Variants of a nanobody against a large polyvalent protein associated domain-containing protein

Target sequence: MKYDARACHFNMDTGCVELRLRDGRKISIDCTGVEDALNVTMAQQTELDYLIYNDPLGYADLILNGDLEEYLKNVAGSHGLED

Starting nanobody (VHH) sequence: QVQLVESGGGLVQAGGSLRLSCAASGRTSSIIAMGWYRQAPGKQRELVAAINSRGFTLYGDFVKGRFTISRGNAKNTVYLQMNSLSVEDTAVYYCAASPNTRDIIPFLDADAIDYWGQGTQVTVSS

Structure prediction before any mutation:
Amino acid sequence: MKYDARACHFNMDTGCVELRLRDGRKISIDCTGVEDALNVTMAQQTELDYLIYNDPLGYADLILNGDLEEYLKNVAGSHGLED
Amino acid sequence: QVQLVESGGGLVQAGGSLRLSCAASGRTSSIIAMGWYRQAPGKQRELVAAINSRGFTLYGDFVKGRFTISRGNAKNTVYLQMNSLSVEDTAVYYCAASPNTRDIIPFLDADAIDYWGQGTQVTVSS
């Protein structure tokens, strides 16, 4: 990957995951926009919040590689959530 | 085999707004992500905003909430709403598109972009 996010965090004021690239550029991912675009369930929203809070770099990687939807489908039950 | 045509540029006073549009034509069924770069005289192209087919958005640091990228549902068209413009926003704004399977990743690096528009001038006067 061309990026290596040495500083990645969720900014509660903007609702964005902020990612700093190896070349020093900063990029903002609009988390609210992602959630709206996916039309997530309450269970999936809980998983996204968990990921954003605990692993914002992992969240950014899933978004940028287009893997987030598959991730949500696969882990919906891994936190003890019931269908 | 994808053509990108920008519109909406022009002269605007500081504090004003402009809305840029970009229409894609040709083999557009393979486009996954579209977005905007800009280039001021003597500077490198820099990412302004990008959006993928599902509506996920990225913004460059300098945008600071002033610009919003959006996508037209019925067309291969993206828009950039630019508010609170300042003299530092004066640049040629280029539409860009990537049919790359890496979704929005190519927008992290201008050298990875597959398709460019011809550019539209935005000039902000004080």
């Amino acid at each position: 990957m061309k990026y290596d996010a040495r500083a990645c965090h969720f900014n509660m004021d903007t609702g964005c995951v902020e990612l700093r690239l190896r070349d020093g550029r900063k990029i903002s991912i609009d988390c609210t926009g992602v959630e709206d675009a996916l039309n997530v369930t309450m269970a999936q929203q809980t998983e996204l919040d968990y990921l954003i809070y605990n692993d914002p770099l992992g969240y950014a990687d899933l978004i940028l590689n287009g893997d987030l939807e598959e991730y949500l489908k696969n882990v919906a039950g891994s936190h003890g959530l019931e269908d | 085999q994808v053509q990108l045509v920008e519109s909406g540029g022009g002269l605007v006073q500081a504090g004003g707004s402009l809305r840029l549009s970009c229409a894609a034509s040709g083999r557009t069924s393979s486009i996954i992500a579209m977005g905007w770069y800009r280039q001021a005289p003597g500077k490198q192209r820099e990412l302004v905003a990008a959006i993928n087919s599902r509506g996920f958005t990225l913004y460059g640091d300098f945008v600071k909430g002033r610009f919003t990228i959006s996508r037209g549902n019925a067309k291969n068209t993206v828009y950039l709403q630019m508010n609170s413009l300042s003299v530092e926003d004066t640049a040629v704004y280029y539409c860009a598109a990537s049919p790359n399977t890496r979704d929005i990743i190519p927008f992290l690096d201008a050298d990875a972009i597959d398709y460019w528009g011809q550019g539209t001038q935005v000039t902000v006067s004080s």

The target is a large polyvalent protein associated domain-containing protein, or possibly one domain of it. The site comprises a strand (Arg25 to Asp30), a hydrophobic helical surface (Val34, Ala37, Leu38, Ile63, Leu64), a partly acidic stretch (Asn65 to Glu69) and the N-terminal loop. Numbering is sequential along each chain and follows no antibody scheme.

In the starting nanobody, Thr57 and Tyr59 of CDR2 and framework Asp61 form main-chain hydrogen bonds with target Asp30, Ser28 and Lys26, respectively. Nonpolar side chains from CDR2 and CDR3 cover the adjoining hydrophobic surface. Each mutant is built on and compared with the reference, meaning the best design up to that point. All structures, and all gains, losses and ties, are computed rather than measured.

1. The CDR3 swap D103L is predicted to weaken binding. Binder Asp103 rests against target Gly66, whereas the leucine mutant cannot be placed on the target with confidence. This polar edge of the site may suit a hydrogen-bonding side chain better than a hydrocarbon, although there are no new contacts against which to check that idea.

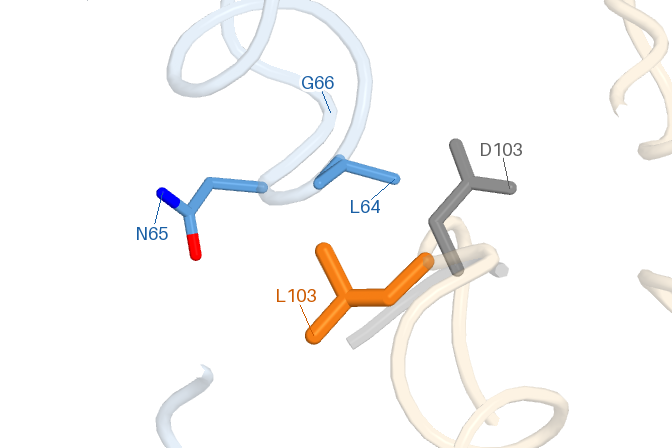
Binder swap D103L, with the old side chain in gray, the new one in orange, and target Leu64, Asn65 and Gly66 in blue. Dashes in these pictures mark polar contacts in a single prediction; the discussion ignores those that don't recur across predictions.

2. L108D, also in CDR3, underperforms in silico. Binder Leu108 lies against target Tyr3, Ile27 and Leu64, and its backbone hydrogen-bonds to target Arg25. With aspartate, no reliable binding mode emerges. A likely reason is the cost of stripping water from a carboxylate to set it among largely nonpolar groups.

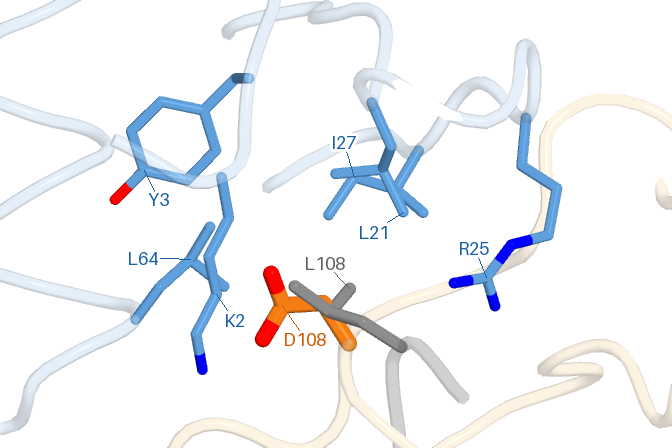
Binder swap L108D, shown with target Tyr3, Leu21, Arg25, Ile27 and Leu64.

3. The CDR3 mutant D109Y is expected to be a stronger binder and becomes the reference. Binder Asp109 has no persistent partner, but the tyrosine meets target Tyr3 and hydrogen-bonds to the backbone of target Asp4. Its ring plausibly extends the interface onto the N-terminal loop. Elsewhere, binder Asp103 gains contact with target Asn65, and target Leu64 acquires a main-chain hydrogen bond with binder Ile104 while losing touch with binder Leu58.

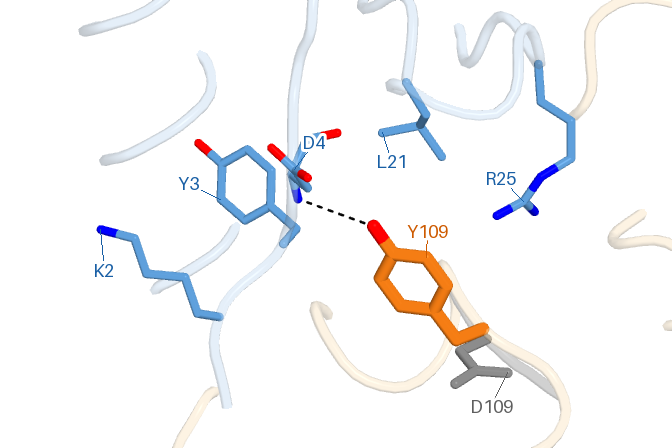
Binder swap D109Y beside target Lys2, Tyr3, Asp4, Leu21 and Arg25.

4. T57K in CDR2 together with D103Q in CDR3 is far superior by the score, and both swaps are carried forward. Binder Lys57 keeps the main-chain bond that threonine makes with target Asp30. Binder Gln103 gives up contact with target Gly66 but stays against target Asn65 and now hydrogen-bonds to it, while binder Arg102 bonds to the Gly66 backbone. A longer, neutral amide may suit this acidic neighborhood better than aspartate, but neither swap is tested alone, so the gain belongs to the pair.

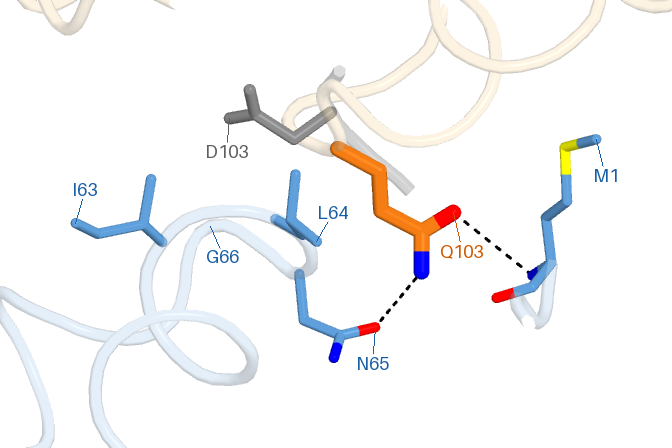
Binder swap D103Q with target Met1, Ile63, Leu64, Asn65 and Gly66.

5. Combining G55V in CDR2 with P106L in CDR3 makes the nanobody much less likely to bind, by the model. Binder Gly55 only grazes target Gly33 and Ala37, while valine presses against target Val34 and Ala37. Binder Leu106 loses the proline's contact with target Met1. Binder Phe56 and Leu58 part from target Ala37 and Ile27, respectively, and binder Leu108 exchanges target Tyr3 for Leu21. Valine may crowd its neighbors, or the proline may be needed to shape CDR3; the two effects cannot be separated.

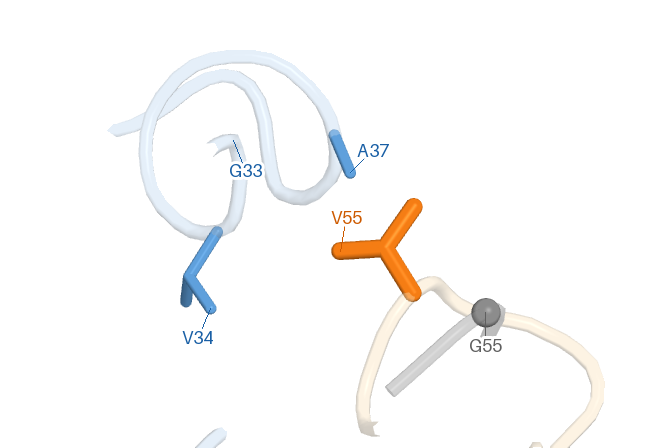
Binder swap G55V next to target Gly33, Val34 and Ala37.

6. The CDR1 swap I32N outperforms the reference in silico and is retained. Neither isoleucine nor asparagine makes lasting contact with the target, so direct contacts do not explain the result. An indirect effect on CDR3 is possible: binder Ile104 gains target Ile63, binder Leu108 gains target Leu64 while leaving Tyr3, and binder Arg102 loses its hydrogen bond to target Gly66.

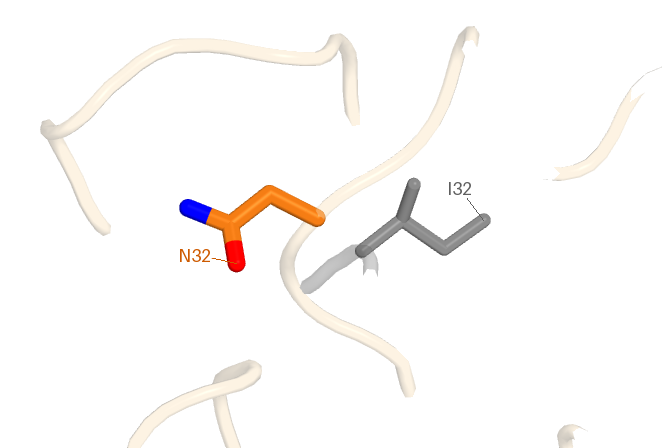
Binder swap I32N, with no target residue near enough to be drawn.

7. L58H, in CDR2, is predicted to weaken binding greatly. Binder Leu58 bridges Ile27 and Ile29 of the target strand and Leu64 of the target helix. The histidine mutant yields no dependable complex. A flat, polar imidazole is presumably a poor match for this aliphatic cluster, whose side chains offer it no hydrogen-bonding partner.

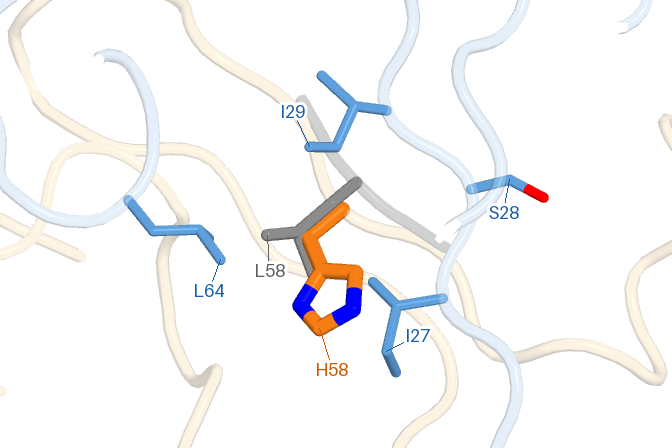
Binder swap L58H, overlaid on the earlier design's pose, with target Ile27, Ser28, Ile29 and Leu64.

8. The CDR3 mutant R102K is about level with the reference by the score, and arginine stays. Binder Lys102, like Arg102, lies against target Gly66 and forms a salt bridge with target Asp67. Either long, positively charged side chain appears able to fill this role.

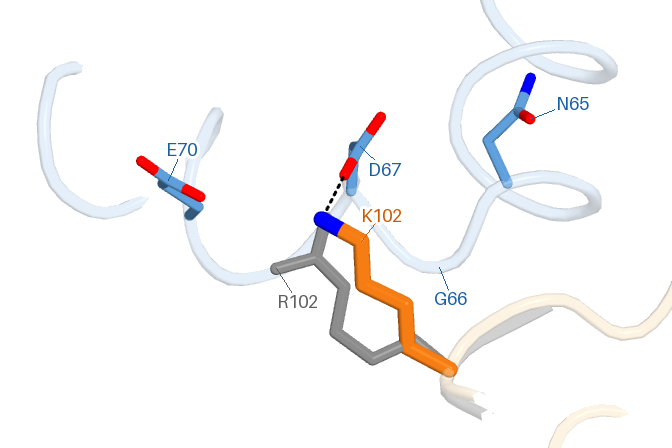
Binder swap R102K near target Asn65, Gly66, Asp67 and Glu70.

9. The CDR3 pair Q103S and I105R is inferior by the score. In the reference, binder Gln103 hydrogen-bonds to target Asn65 and the Met1 backbone; serine still touches Asn65 but bonds to the target Leu64 backbone instead. Binder Ile105 contacts target Met1, Tyr3 and Leu64. Arginine keeps only Leu64 of these, adding a salt bridge to target Asp61 and a hydrogen bond to Asn65. Binder Leu58, Ile104 and Pro106 also lose contacts. The new polar links seem not to repay the lost packing, though either swap could be responsible.

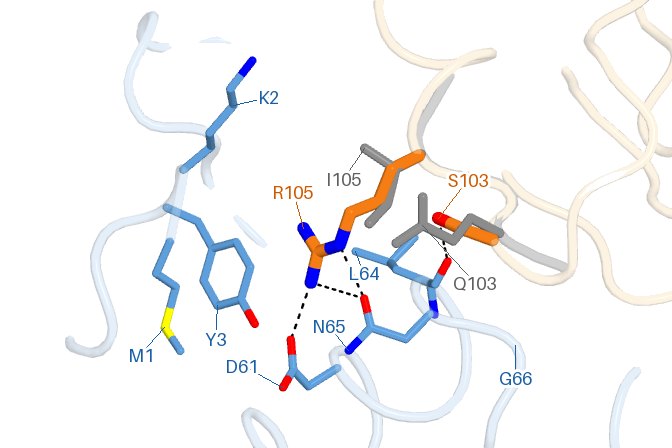
Binder swaps I105R and Q103S with target Met1, Tyr3, Asp61, Leu64 and Asn65.

10. With I105S, the nanobody is expected to be a weaker binder. Serine makes a main-chain hydrogen bond with target Leu64 but lacks the isoleucine's packing against target Met1, Tyr3 and Leu64. Binder Gln103 loses its hydrogen bonds and binder Leu58 leaves target Ile27, although binder Leu108 gains target Leu21. Nonpolar bulk at binder position 105 may both cover the target and hold the surrounding loop in place.

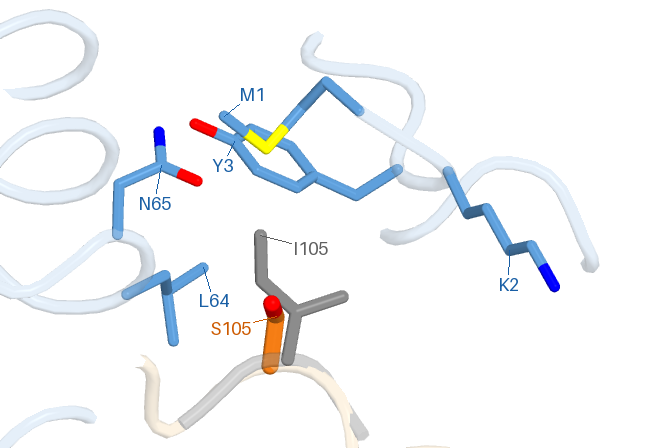
Binder swap I105S among target Met1, Lys2, Tyr3, Leu64 and Asn65.

11. A mutant carrying F56V in CDR2 and Q103N in CDR3 underperforms by a wide margin in silico. Binder Phe56 spans target Val34, Ala37, Leu38 and Ile63, of which valine reaches only Val34 and Ile63. Binder Asn103 merely brushes target Met1, Leu64 and Asn65, without the glutamine's hydrogen bonds. Binder Ile104, Pro106 and Leu108 shed contacts too. Both new side chains may be too short for their partners, but their shares of the loss are unknown.

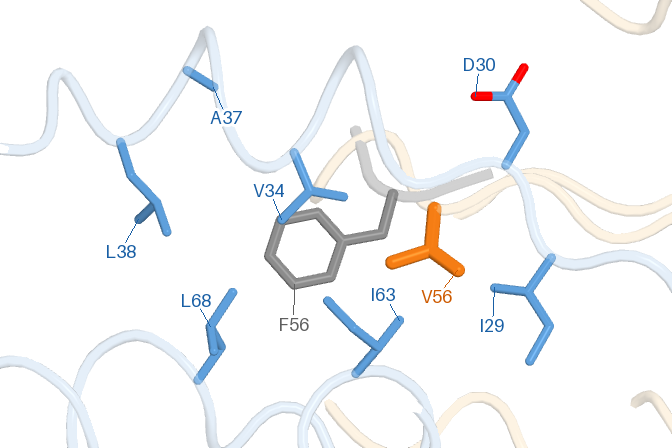
Binder swap F56V, shown with target Val34, Ala37, Leu38 and Ile63.

12. The I105E mutant is less likely to bind, by the model. Glutamate keeps the isoleucine's contacts with target Tyr3 and Leu64, trades Met1 for Lys2, and hydrogen-bonds to the Tyr3 backbone, while its main chain bonds to that of Leu64. However, binder Gln103 loses its hydrogen bonds, and binder Pro106 leaves target Met1. These losses, and the cost of partly burying a charge, probably outweigh the added bonds.

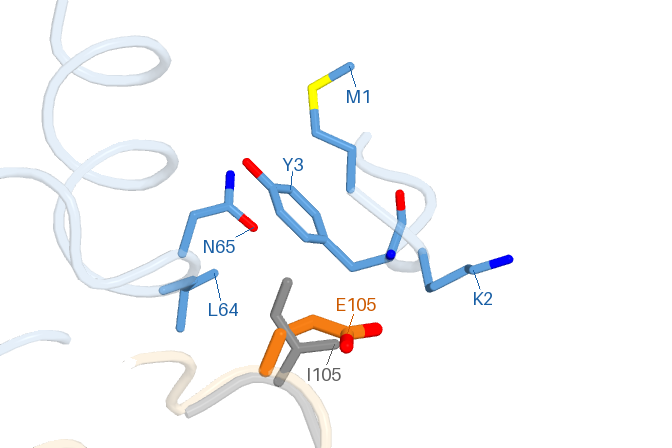
Binder swap I105E beside target Met1, Lys2, Tyr3 and Leu64.

13. Q103Y is predicted to weaken binding. The tyrosine leans on target Met1 and Asn65 but does not reproduce the glutamine's hydrogen bonds to them, and binder Tyr109 and Ala112 lose their own contacts with Met1. As a single swap, it supports the inference that binder position 103 benefits more from well-placed hydrogen bonds than from bulk.

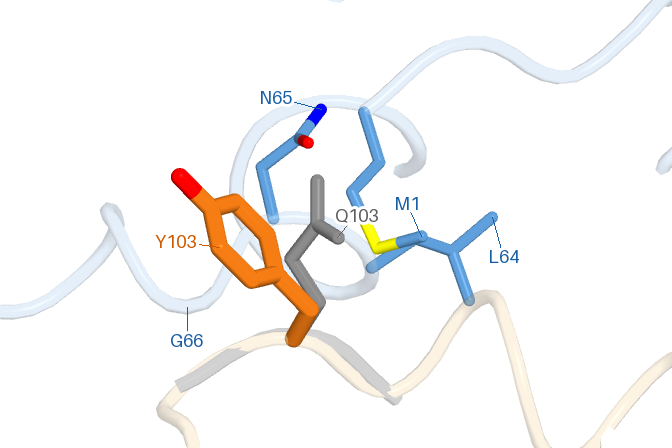
Binder swap Q103Y with target Met1, Leu64, Asn65 and Gly66.

14. The CDR2 swap L58I leaves predicted binding about unchanged and is not adopted. Isoleucine preserves the leucine's contacts with target Ile27 and Ile29 but does not reach Leu64. Taken with the histidine mutant, this suggests that aliphatic packing against the target strand matters most here and that the reach to the helix is dispensable.

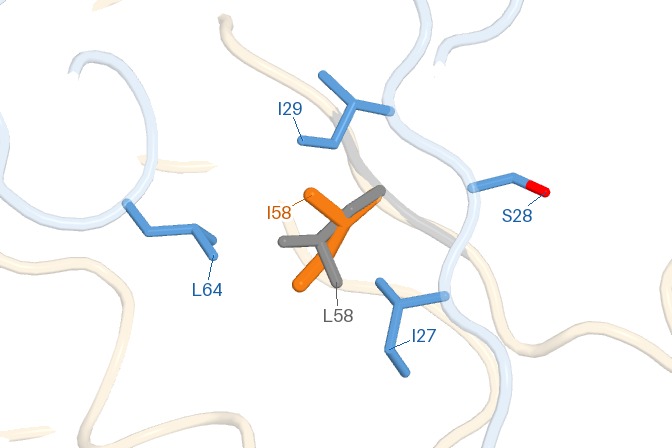
Binder swap L58I next to target Ile27, Ser28, Ile29 and Leu64.

15. I105Q is inferior to the reference by the score. Glutamine stays against target Tyr3 and Leu64 and adds a main-chain bond with Leu64, but loses the isoleucine's contact with Met1. Binder Arg102 gains a bond to the target Gly66 backbone, while binder Gln103 loses its hydrogen bonds and binder Leu58 leaves target Ile27. Since a neutral amide also falls short, polarity or shape, beyond charge alone, seems to be the difficulty.

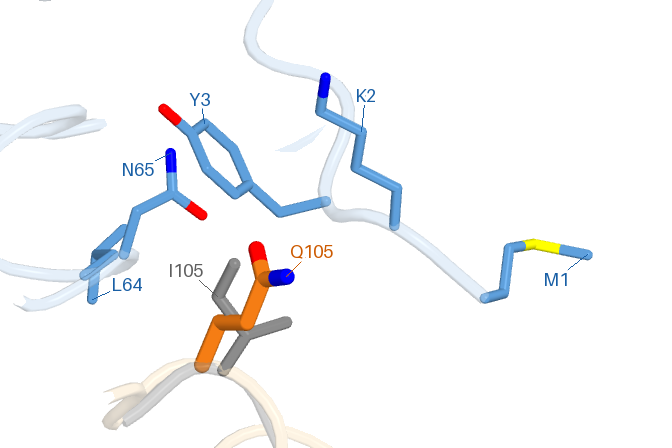
Binder swap I105Q near target Met1, Tyr3, Leu64 and Asn65.

16. R54N in CDR2 with P106F in CDR3 is expected to give a weaker binder. Binder Asn54 replaces the arginine's packing and salt bridge with target Glu69 by a hydrogen bond. Binder Phe106, unlike the proline on target Met1, finds no stable partner. Binder Ile105 gains a main-chain bond with target Leu64, but binder Leu58, Arg102 and Gln103 lose their respective links to target Ile27, Asp67 and Met1. A reshaped CDR3 could account for this, though neither swap is isolated.

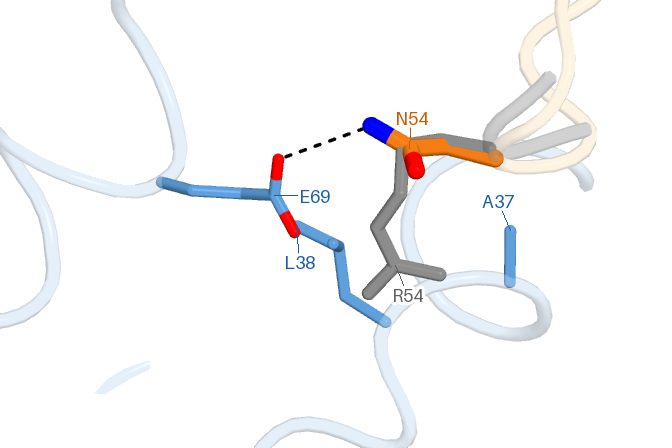
Binder swap R54N with target Ala37, Leu38 and Glu69.

17. R54I performs on a par with the reference in silico, so arginine is kept. Binder Ile54 still lies against target Glu69 but cannot form the salt bridge. That charge pair therefore seems to add little net benefit, as is common when water competes for the charged groups.

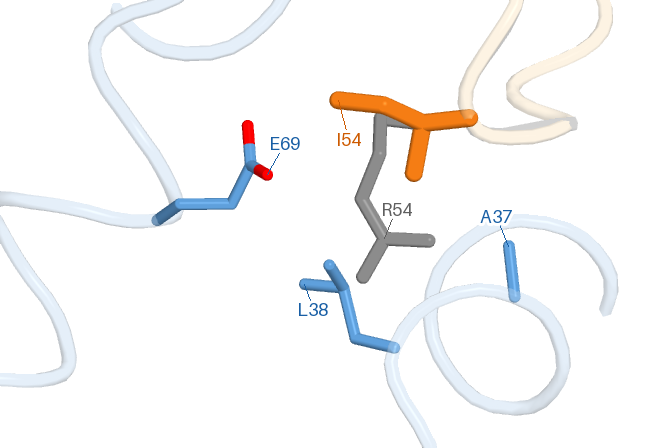
Binder swap R54I beside target Ala37, Leu38 and Glu69.

18. The CDR3 mutant L108P is far less likely to bind, by the model. Binder Leu108 contacts target Ile27 and Leu64 and hydrogen-bonds through its backbone to target Arg25; with proline, no trustworthy placement is found. Proline has less reach, lacks an amide hydrogen and restricts the main chain, so it may disturb both the packing and the loop geometry.

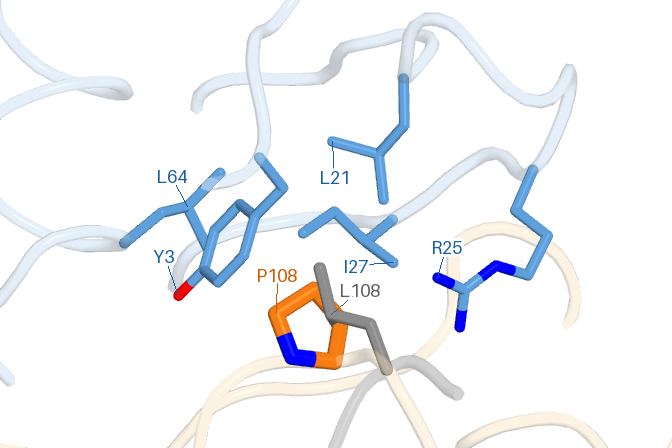
Binder swap L108P among target Tyr3, Leu21, Arg25, Ile27 and Leu64.

19. Y109R underperforms in silico. In the current reference, binder Tyr109 rests on target Met1, which arginine only skims. Together with the earlier comparison against aspartate, this suggests that the target's N-terminal loop accommodates an aromatic ring better than a side chain of either charge.

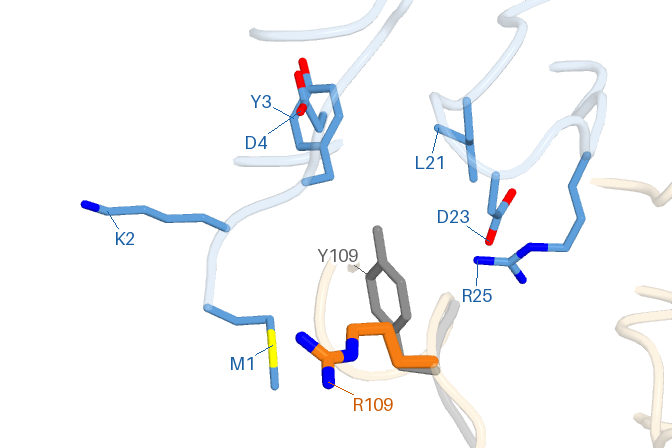
Binder swap Y109R, shown with target Met1, Tyr3, Asp4, Asp23 and Arg25.

The best design overall is mutant 6, which carries I32N, T57K, D103Q and D109Y. It is far superior to the starting nanobody by the score, and its interface is predicted with confidence.

Final sequence: QVQLVESGGGLVQAGGSLRLSCAASGRTSSINAMGWYRQAPGKQRELVAAINSRGFKLYGDFVKGRFTISRGNAKNTVYLQMNSLSVEDTAVYYCAASPNTRQIIPFLYADAIDYWGQGTQVTVSS

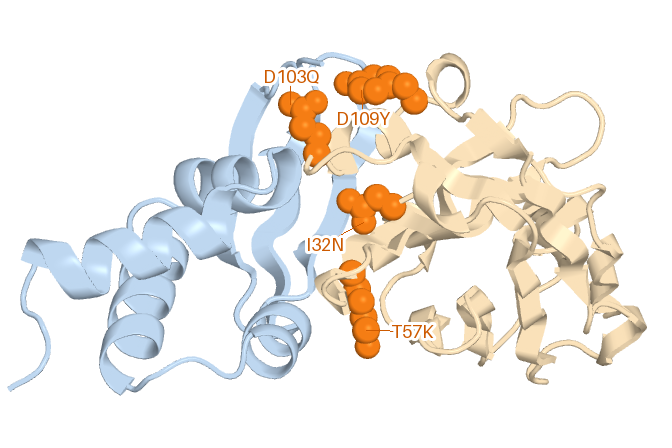
The whole final complex, with the target in pale blue, the binder in pale orange and the side chains that differ from the start as orange spheres.

Against this target, the predictions favor a binder that pairs its backbone with the target strand, through positions 57, 59 and 61, and covers the adjoining surface with nonpolar side chains. The preferred binder residues are leucine or isoleucine at 58 for target Ile27 and Ile29, isoleucine at 105 for target Met1, Tyr3 and Leu64, and leucine at 108 for target Ile27 and Leu64. Binder Phe56 and Ile104 complete the cover over the helices, although the former is varied only in a pair and the latter not at all.

Around this core, the predictions favor binder Gln103 for hydrogen bonds to target Asn65 and Met1, and binder Tyr109 against the target's N-terminal loop. Arginine and lysine serve about equally at binder position 102, as do arginine and isoleucine at 54. Binder Asn32 helps without steady contact, and the separate value of binder Lys57 is unresolved.

In the binder, the predictions argue against histidine at 58, polar or charged residues at 105, aspartate or proline at 108, leucine or tyrosine at 103, and a charge at 109. Enlarging Gly55, shrinking Phe56 and replacing Pro106 also warrant caution, on the evidence of paired swaps only. Within the hydrophobic core, added hydrogen bonds or salt bridges do not appear to make up for a well-fitted nonpolar side chain.